The binder covered a largely nonpolar patch of loops, bordered by a short strand and parts of helices, on the U-box domain of Arabidopsis thaliana U-box domain-containing protein 29.

Target: TVPSFFKCPISLDVMRSPVSLCTGVTYDRASIQRWLDGGNNTCPATMQLLKTKDFVPNLTLQRLINIWSDSIGRR

Starting nanobody: DVQLVESGGGLVQAGGSLRLSCAASGFTFSEYNMYWGRQAPGKGREWVSGISSDGSIIAYASSVKGRFTISRDNAKNTLYLQMNNLKPEDTALYYCAKTDREDGYWQFYWGQGTQVTVSS

This is the structural model for those sequences.
């Protein structure tokens, strides 16, 4: 089973590229980019208005997902 | 015991309207953001609309913006989705959902869904 904390709140799938909004919520880059490009200025999970649409990679979470994926997907 | 029970689906001609309801129980409804999602045959679930706990912040997927209206009645523990100008591509099983924040991450809890079928 996929740990909940590896799943994107929008796509409900494992994040391929976890990125964090200023609200602290992490999404898959493709999903949150599509959300923002659609003209939305809110964080979907919290429904808070965003101070900025910028987001940053969550490198620690990316590493954890990669380690987990390697432990099940390469074998 | 969280329960979300959707209703109001049905068969409607293109251009028509439907109003969906989601009766919530097992949690303090007024403290949670609520959402509608949908799943068309053979496709994954997609996010449709969301509304903050006090109703002050609302968002829609671009495909439904201007046609669908989300609302909530916190006194009745009920979430609504007014769907106008329905199109065949809106045909799907519609789910309501709540989120919960546990230890720095979010989970969605989904209802069983109500079917909406739009004929041309």
């Amino acid at each position: 089973t996929v740990p909940s904390f590896f799943k994107c709140p929008i796509s409900l799938d494992v994040m391929r590229s976890p990125v964090s909004l200023c609200t602290g919520v992490t999404y898959d880059r493709a999903s949150i980019q599509r959300w923002l490009d659609g003209g939305n200025n809110t964080c979907p999970a919290t429904m808070q208005l965003l101070k900025t649409k910028d987001f940053v990679p969550n490198l620690t979470l990316q590493r954890l997902i990669n380690i987990w994926s390697d432990s099940i997907g390469r074998r | 015991d969280v329960q979300l029970v959707e209703s109001g689906g049905g068969l409607v001609q293109a251009g028509g309207s439907l109003r969906l309801s989601c009766a919530a129980s097992g949690f303090t409804f007024s403290e949670y953001n609520m959402y509608w999602g949908r799943q068309a045959p053979g496709k994954g679930r997609e996010w449709v609309s969301g509304i903050s706990s006090d109703g002050s912040i609302i968002a829609y997927a671009s495909s439904v913006k201007g046609r669908f209206t989300i609302s909530r009645d916190n006194a009745k523990n009920t979430l609504y989705l007014q769907m106008n100008n329905l199109k065949p591509e809106d045909t799907a099983l519609y789910y309501c959902a709540k989120t919960d924040r546990e230890d720095g991450y979010w989970q969605f809890y989904w209802g069983q869904g109500t079917q909406v079928t739009v004929s041309s």

All structures and effects on binding here came from computation, not experiment. Numbering is sequential along each chain, with no antibody scheme, and residues belong to the binder unless labelled as the target's.

### Mutant 1: position 52

Asparagine went in place of CDR2's Ser52, in a starting design with no reliable pose. This variant was a slightly stronger predicted binder and became the incumbent, the best design so far. Asn52 lay against target Met47, perhaps helped by its longer reach.

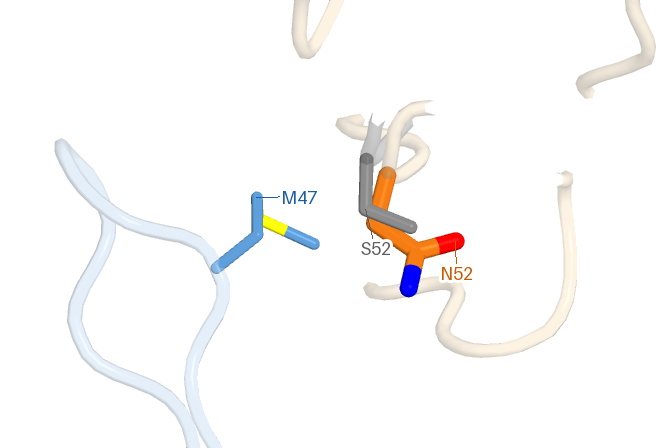
Asparagine (orange) in place of Ser52 (gray), with target Met47 (blue). These views use one predicted model apiece and draw its polar contacts as dashes; the text goes by what most predictions agree on, which may be fewer bonds.

### Mutant 2: position 106

Proline went in place of CDR3's Trp106, which touched target Val25 and Thr46. The mutant was predicted to associate slightly more readily and was kept. Pro106 rested on target Val25 and Ala45. Tyr105 gained contact with target Val25 and a hydrogen bond to target Thr26's backbone, while Gln107 bonded to target Ser4. Proline's rigid ring may have positioned both neighbours.

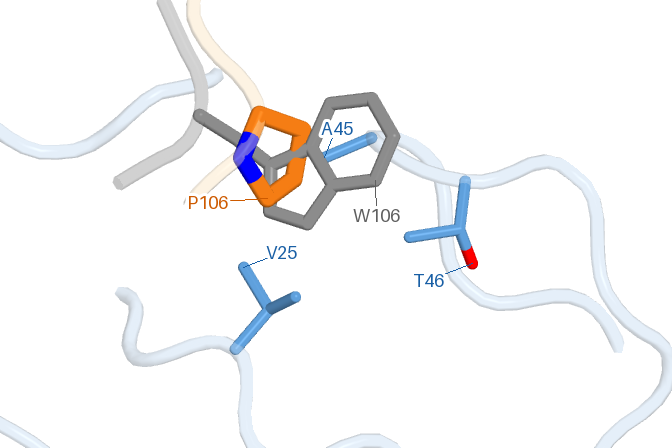
Proline in place of Trp106, with target Val25, Ala45 and Thr46.

### Mutant 3: positions 58 and 108

Threonine went in place of CDR2's Ile58, which lacked steady target contact, and tyrosine in place of CDR3's Phe108, which touched target Pro9 and Ala45. Predicted affinity was about level, so the incumbent stayed. Tyr108 hydrogen-bonded to target Pro9's backbone and reached target Leu12, while Thr58 grazed target Met47. Losses elsewhere, including Tyr105's contact with target Val25, may have offset the gains.

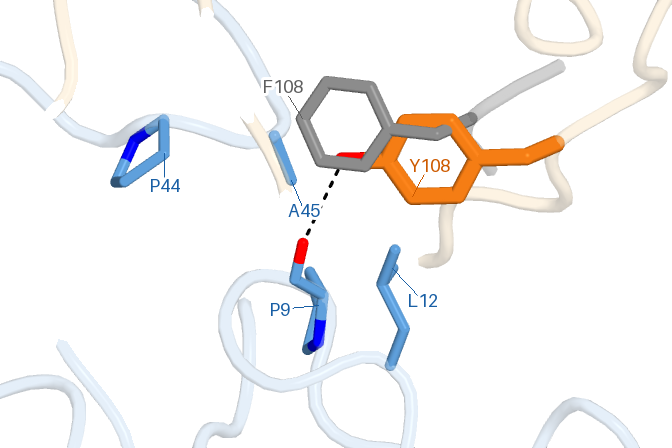
Tyrosine in place of Phe108, with target Pro9, Leu12, Pro44 and Ala45.

### Mutant 4: positions 57 and 108

Tyrosine in place of Phe108 returned, alongside threonine in place of CDR2's Ile57, which touched target Leu49. Adding both was expected to weaken binding. Tyr108 behaved as before and Thr57 met target Met47, but Tyr105 lost its hold on the target strand. The contrast with the previous mutant suggested that threonine suited position 57 less than 58.

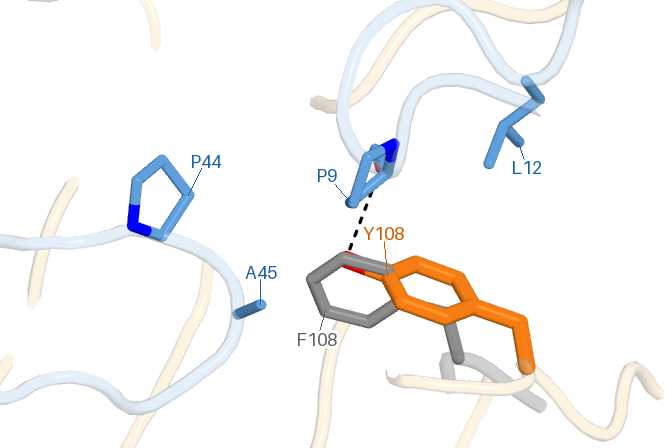
Tyrosine in place of Phe108, with target Pro9, Leu12, Pro44 and Ala45.

### Mutant 5: position 106

Isoleucine went in place of Pro106, which sat on target Val25 and Ala45. This variant was a weaker predicted binder, with no dependable pose. Nonpolar character alone apparently could not substitute for proline's shape.

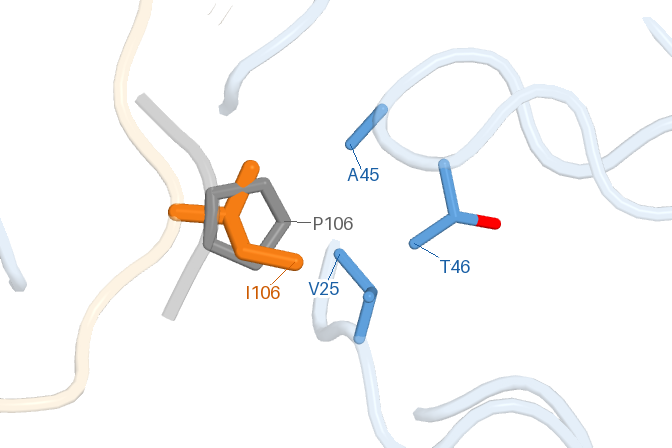
Isoleucine in place of Pro106, with target Val25, Ala45 and Thr46.

### Mutant 6: positions 35, 105 and 107

Glutamine went in place of CDR1's Tyr35, isoleucine in place of Tyr105, and asparagine in place of Gln107. Tyr35 had hydrogen-bonded to the backbone of target Pro44 and Ala45, Tyr105 to that of target Thr26, and Gln107 to target Ser4. The mutant was predicted to associate far less readily and could not be placed reliably. Removing rings that combined packing with hydrogen bonding was plausibly costly, though no edit was isolated.

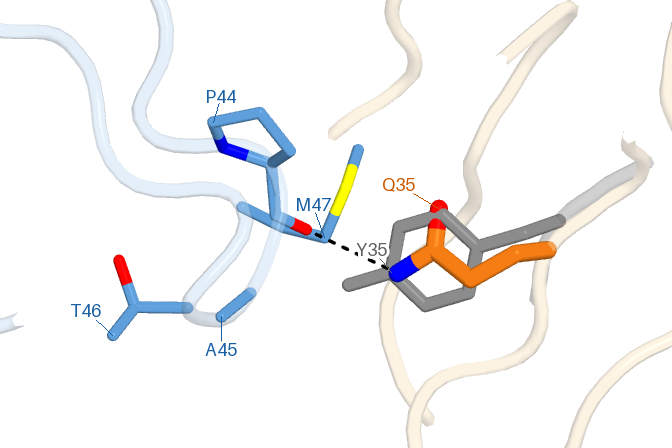
Glutamine in place of Tyr35, with target Pro44, Ala45, Thr46 and Met47.

### Mutant 7: positions 106 and 108

Tryptophan went in place of Pro106 and tyrosine in place of Phe108, which together had covered target Pro9, Val25 and Ala45. Predicted affinity rose slightly, and both edits were kept. Trp106 lay on target Pro9, and Lys65 bonded to target Asn40. Tyr108 regained the contacts seen earlier, perhaps helping to outweigh the hydrogen bonds lost by Tyr105 and Gln107.

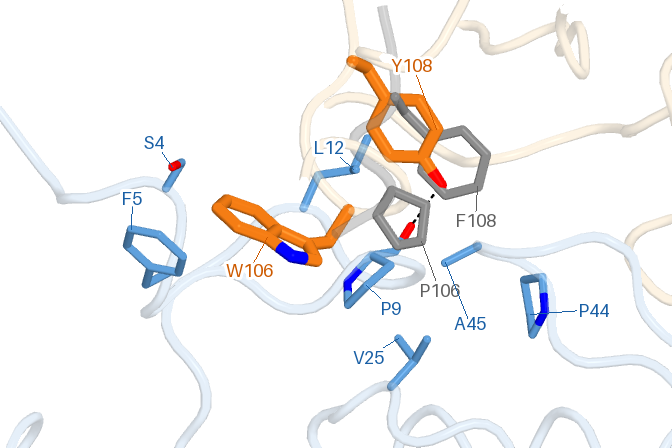
Tryptophan in place of Pro106 and tyrosine in place of Phe108, with target Pro9, Leu12, Val25 and Ala45.

### Mutant 8: positions 57, 101 and 108

Threonine went in place of Ile57, lysine in place of CDR3's Arg101, and phenylalanine in place of Tyr108. Ile57 had touched target Met47 and Leu49, and Tyr108 target Pro9 and Leu12; Arg101 had no steady target partner. These edits were expected to weaken binding, and no trustworthy pose emerged. Losing isoleucine's nonpolar bulk or tyrosine's hydroxyl could have been responsible.

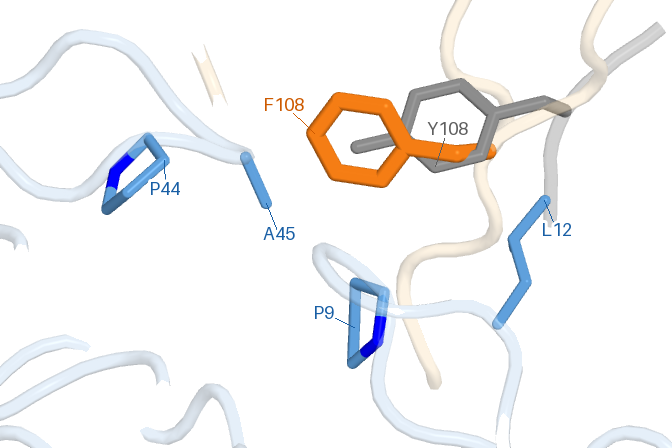
Phenylalanine in place of Tyr108, with target Pro9, Leu12, Pro44 and Ala45.

### Mutant 9: positions 99, 101 and 106

In CDR3, glutamate went in place of Thr99, isoleucine in place of Arg101, and proline in place of Trp106. Only Trp106 had held a steady contact, with target Pro9. This variant was a stronger predicted binder and became the incumbent. Pro106 met target Val25, Ala45 and Thr46, Tyr105 recovered its strand contacts, and Trp47 reached target Ile10. Proline probably reset the loop, but Glu99 and Ile101 may have contributed despite lacking steady target contacts.

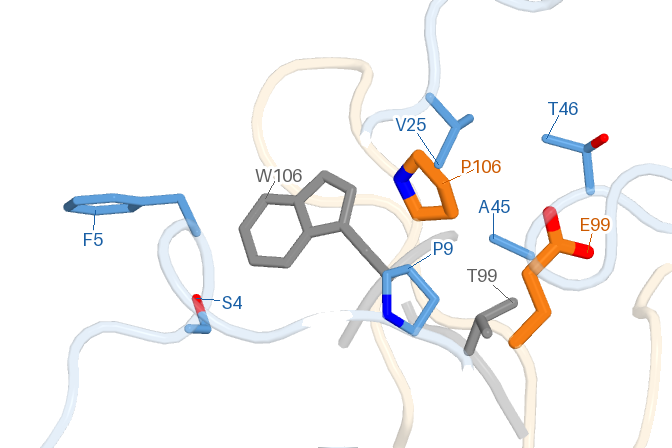
Proline in place of Trp106 and glutamate in place of Thr99, with target Pro9, Val25, Ala45 and Thr46.

### Mutant 10: positions 99, 106 and 107

Threonine went in place of the non-contacting Glu99, alanine in place of Pro106 (on target Val25, Ala45 and Thr46), and aspartate in place of Gln107 (bonded to target Ser4). Predicted affinity fell. Ala106 lay on target Pro9, Thr99 brushed target Ala45, and Asp107 only grazed target Ser4. Tyr105 again left the strand, consistent with proline having held it there.

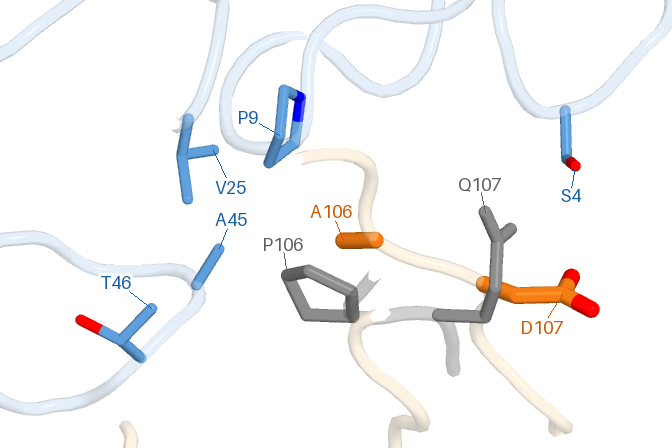
Alanine in place of Pro106 and aspartate in place of Gln107, with target Ser4, Pro9, Val25 and Ala45.

### Mutant 11: position 108

Valine went in place of Tyr108, which engaged target Pro9 and Leu12. This edit was expected to make binding far weaker, and it left the pose uncertain. Valine has no hydroxyl and was probably too short to span those residues.

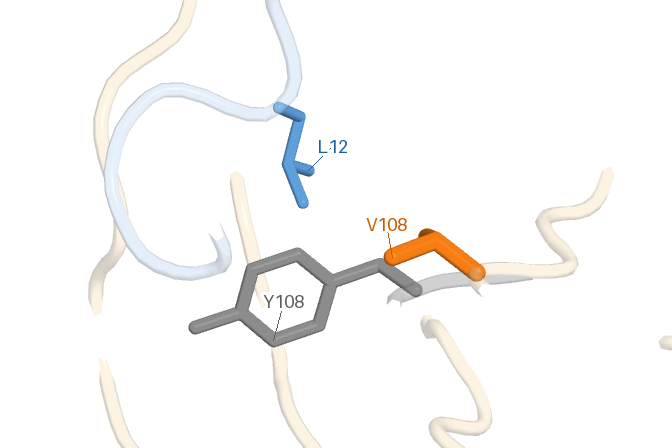
Valine in place of Tyr108, with target Leu12 and the old binder overlaid on the new pose.

### Mutant 12: positions 58 and 107

Threonine went in place of Ile58, which grazed target Met47, and aspartate in place of Gln107, which hydrogen-bonded to target Ser4. The mutant was predicted to associate more readily and became the incumbent. Both contacts persisted and Ile57 lost target Met47, so the contacts did not explain the gain.

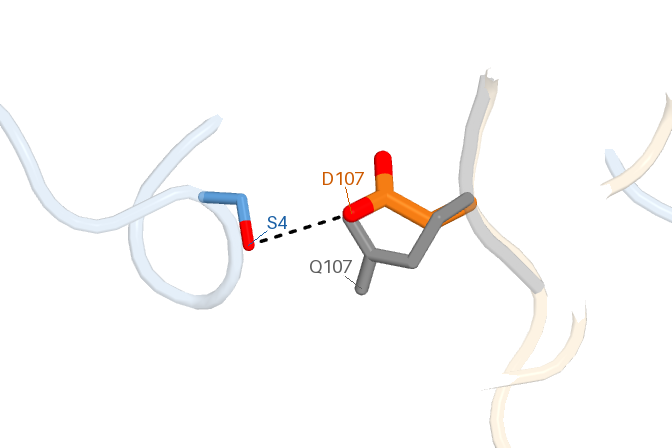
Aspartate in place of Gln107, with target Ser4.

### Mutant 13: position 52

Methionine went in place of Asn52, which by now only brushed target Met47. Predicted affinity dropped. Met52 pressed against target Met47, but Tyr35 lost its bond to target Pro44's backbone. The longer side chain may have nudged that target loop out of position.

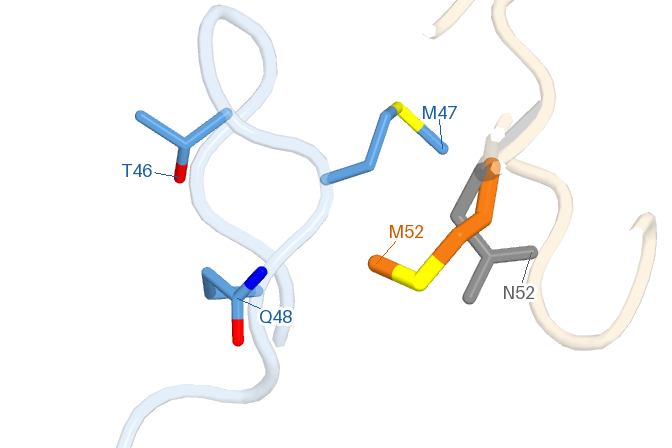
Methionine in place of Asn52, with target Thr46, Met47 and Gln48.

### Mutant 14: position 108

Isoleucine went in place of Tyr108, still on target Pro9 and Leu12. This edit was expected to weaken binding greatly, and no reliable pose remained. As with valine, a branched aliphatic side chain seemed a poor substitute for the ring and its hydroxyl.

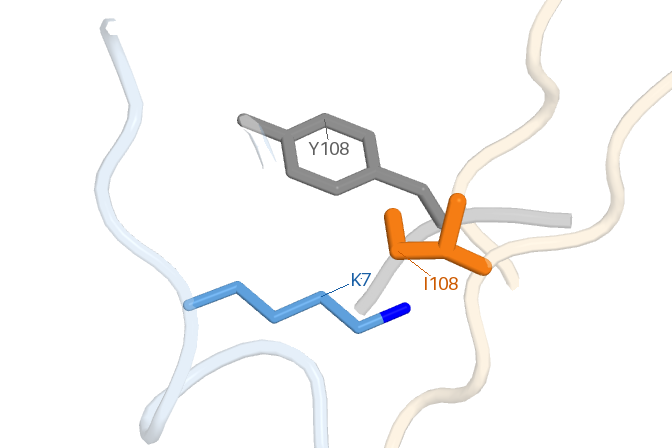
Isoleucine in place of Tyr108, with target Lys7 and the old binder overlaid on the new pose.

### Mutant 15: positions 106 and 108

Tryptophan went in place of Pro106 (on target Val25 and Ala45) and phenylalanine in place of Tyr108 (on target Pro9 and Leu12). This variant was a far weaker predicted binder. Trp106 touched target Pro9 and bonded to target Ala45's backbone, but Phe108 kept only target Leu12. Tyr35 and Trp47 also lost interactions with target Pro44, suggesting that the pair disturbed the wider interface.

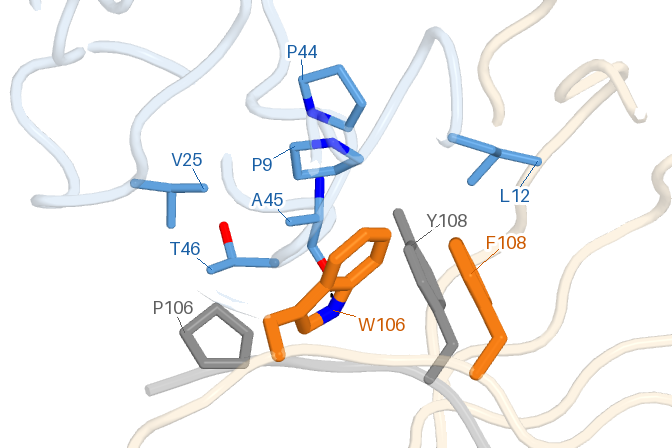
Tryptophan in place of Pro106 and phenylalanine in place of Tyr108, with target Pro9, Leu12, Val25, Pro44 and Ala45.

### Mutant 16: positions 99 and 106

Arginine went in place of the non-contacting Glu99, and tyrosine in place of Pro106, which covered target Val25 and Ala45. The mutant was predicted to associate less readily. Arg99 bonded to target Ala45's backbone, but Tyr106 found no steady partner, and Tyr105 traded the strand for target Ser4. Losing proline's constraint was a plausible cause, although the charge reversal could also have mattered.

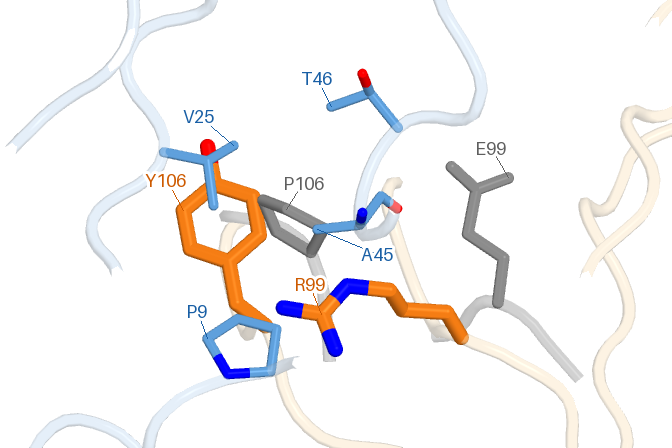
Tyrosine in place of Pro106 and arginine in place of Glu99, with target Pro9, Val25, Ala45 and Thr46.

### The final design

Mutant 12 was the best overall, carrying Asn52, Thr58, Glu99, Ile101, Pro106, Asp107 and Tyr108. Its predicted binding far exceeded the start's, with moderate confidence in the modelled interface.

Final sequence: DVQLVESGGGLVQAGGSLRLSCAASGFTFSEYNMYWGRQAPGKGREWVSGINSDGSITAYASSVKGRFTISRDNAKNTLYLQMNNLKPEDTALYYCAKEDIEDGYPDYYWGQGTQVTVSS

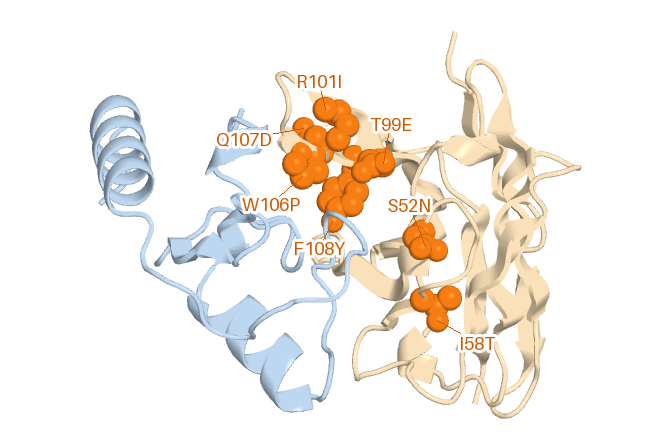
The final complex, with the target pale blue, the binder pale orange and side chains changed from the start as orange spheres.

The predictions favored tyrosines that covered nonpolar surface while hydrogen-bonding to target backbone: Tyr108 at target Pro9 and Leu12, Tyr105 at target Val25 and Thr26, and Tyr35 along the target loop from Pro44 to Met47. Only Tyr108 was tested alone. Proline was preferred at 106, apparently to position Tyr105, and an aspartate at 107 supplied a hydrogen bond to target Ser4. Nonpolar support came from Trp47, against target Ile10, Trp35 and Pro44, and from Ile57, against target Leu49.

The predictions disfavored valine or isoleucine at 108, isoleucine at 106, methionine at 52, and both combinations containing threonine at 57. A new local contact was generally a poor trade when it came at the expense of the tyrosines' backbone bonds.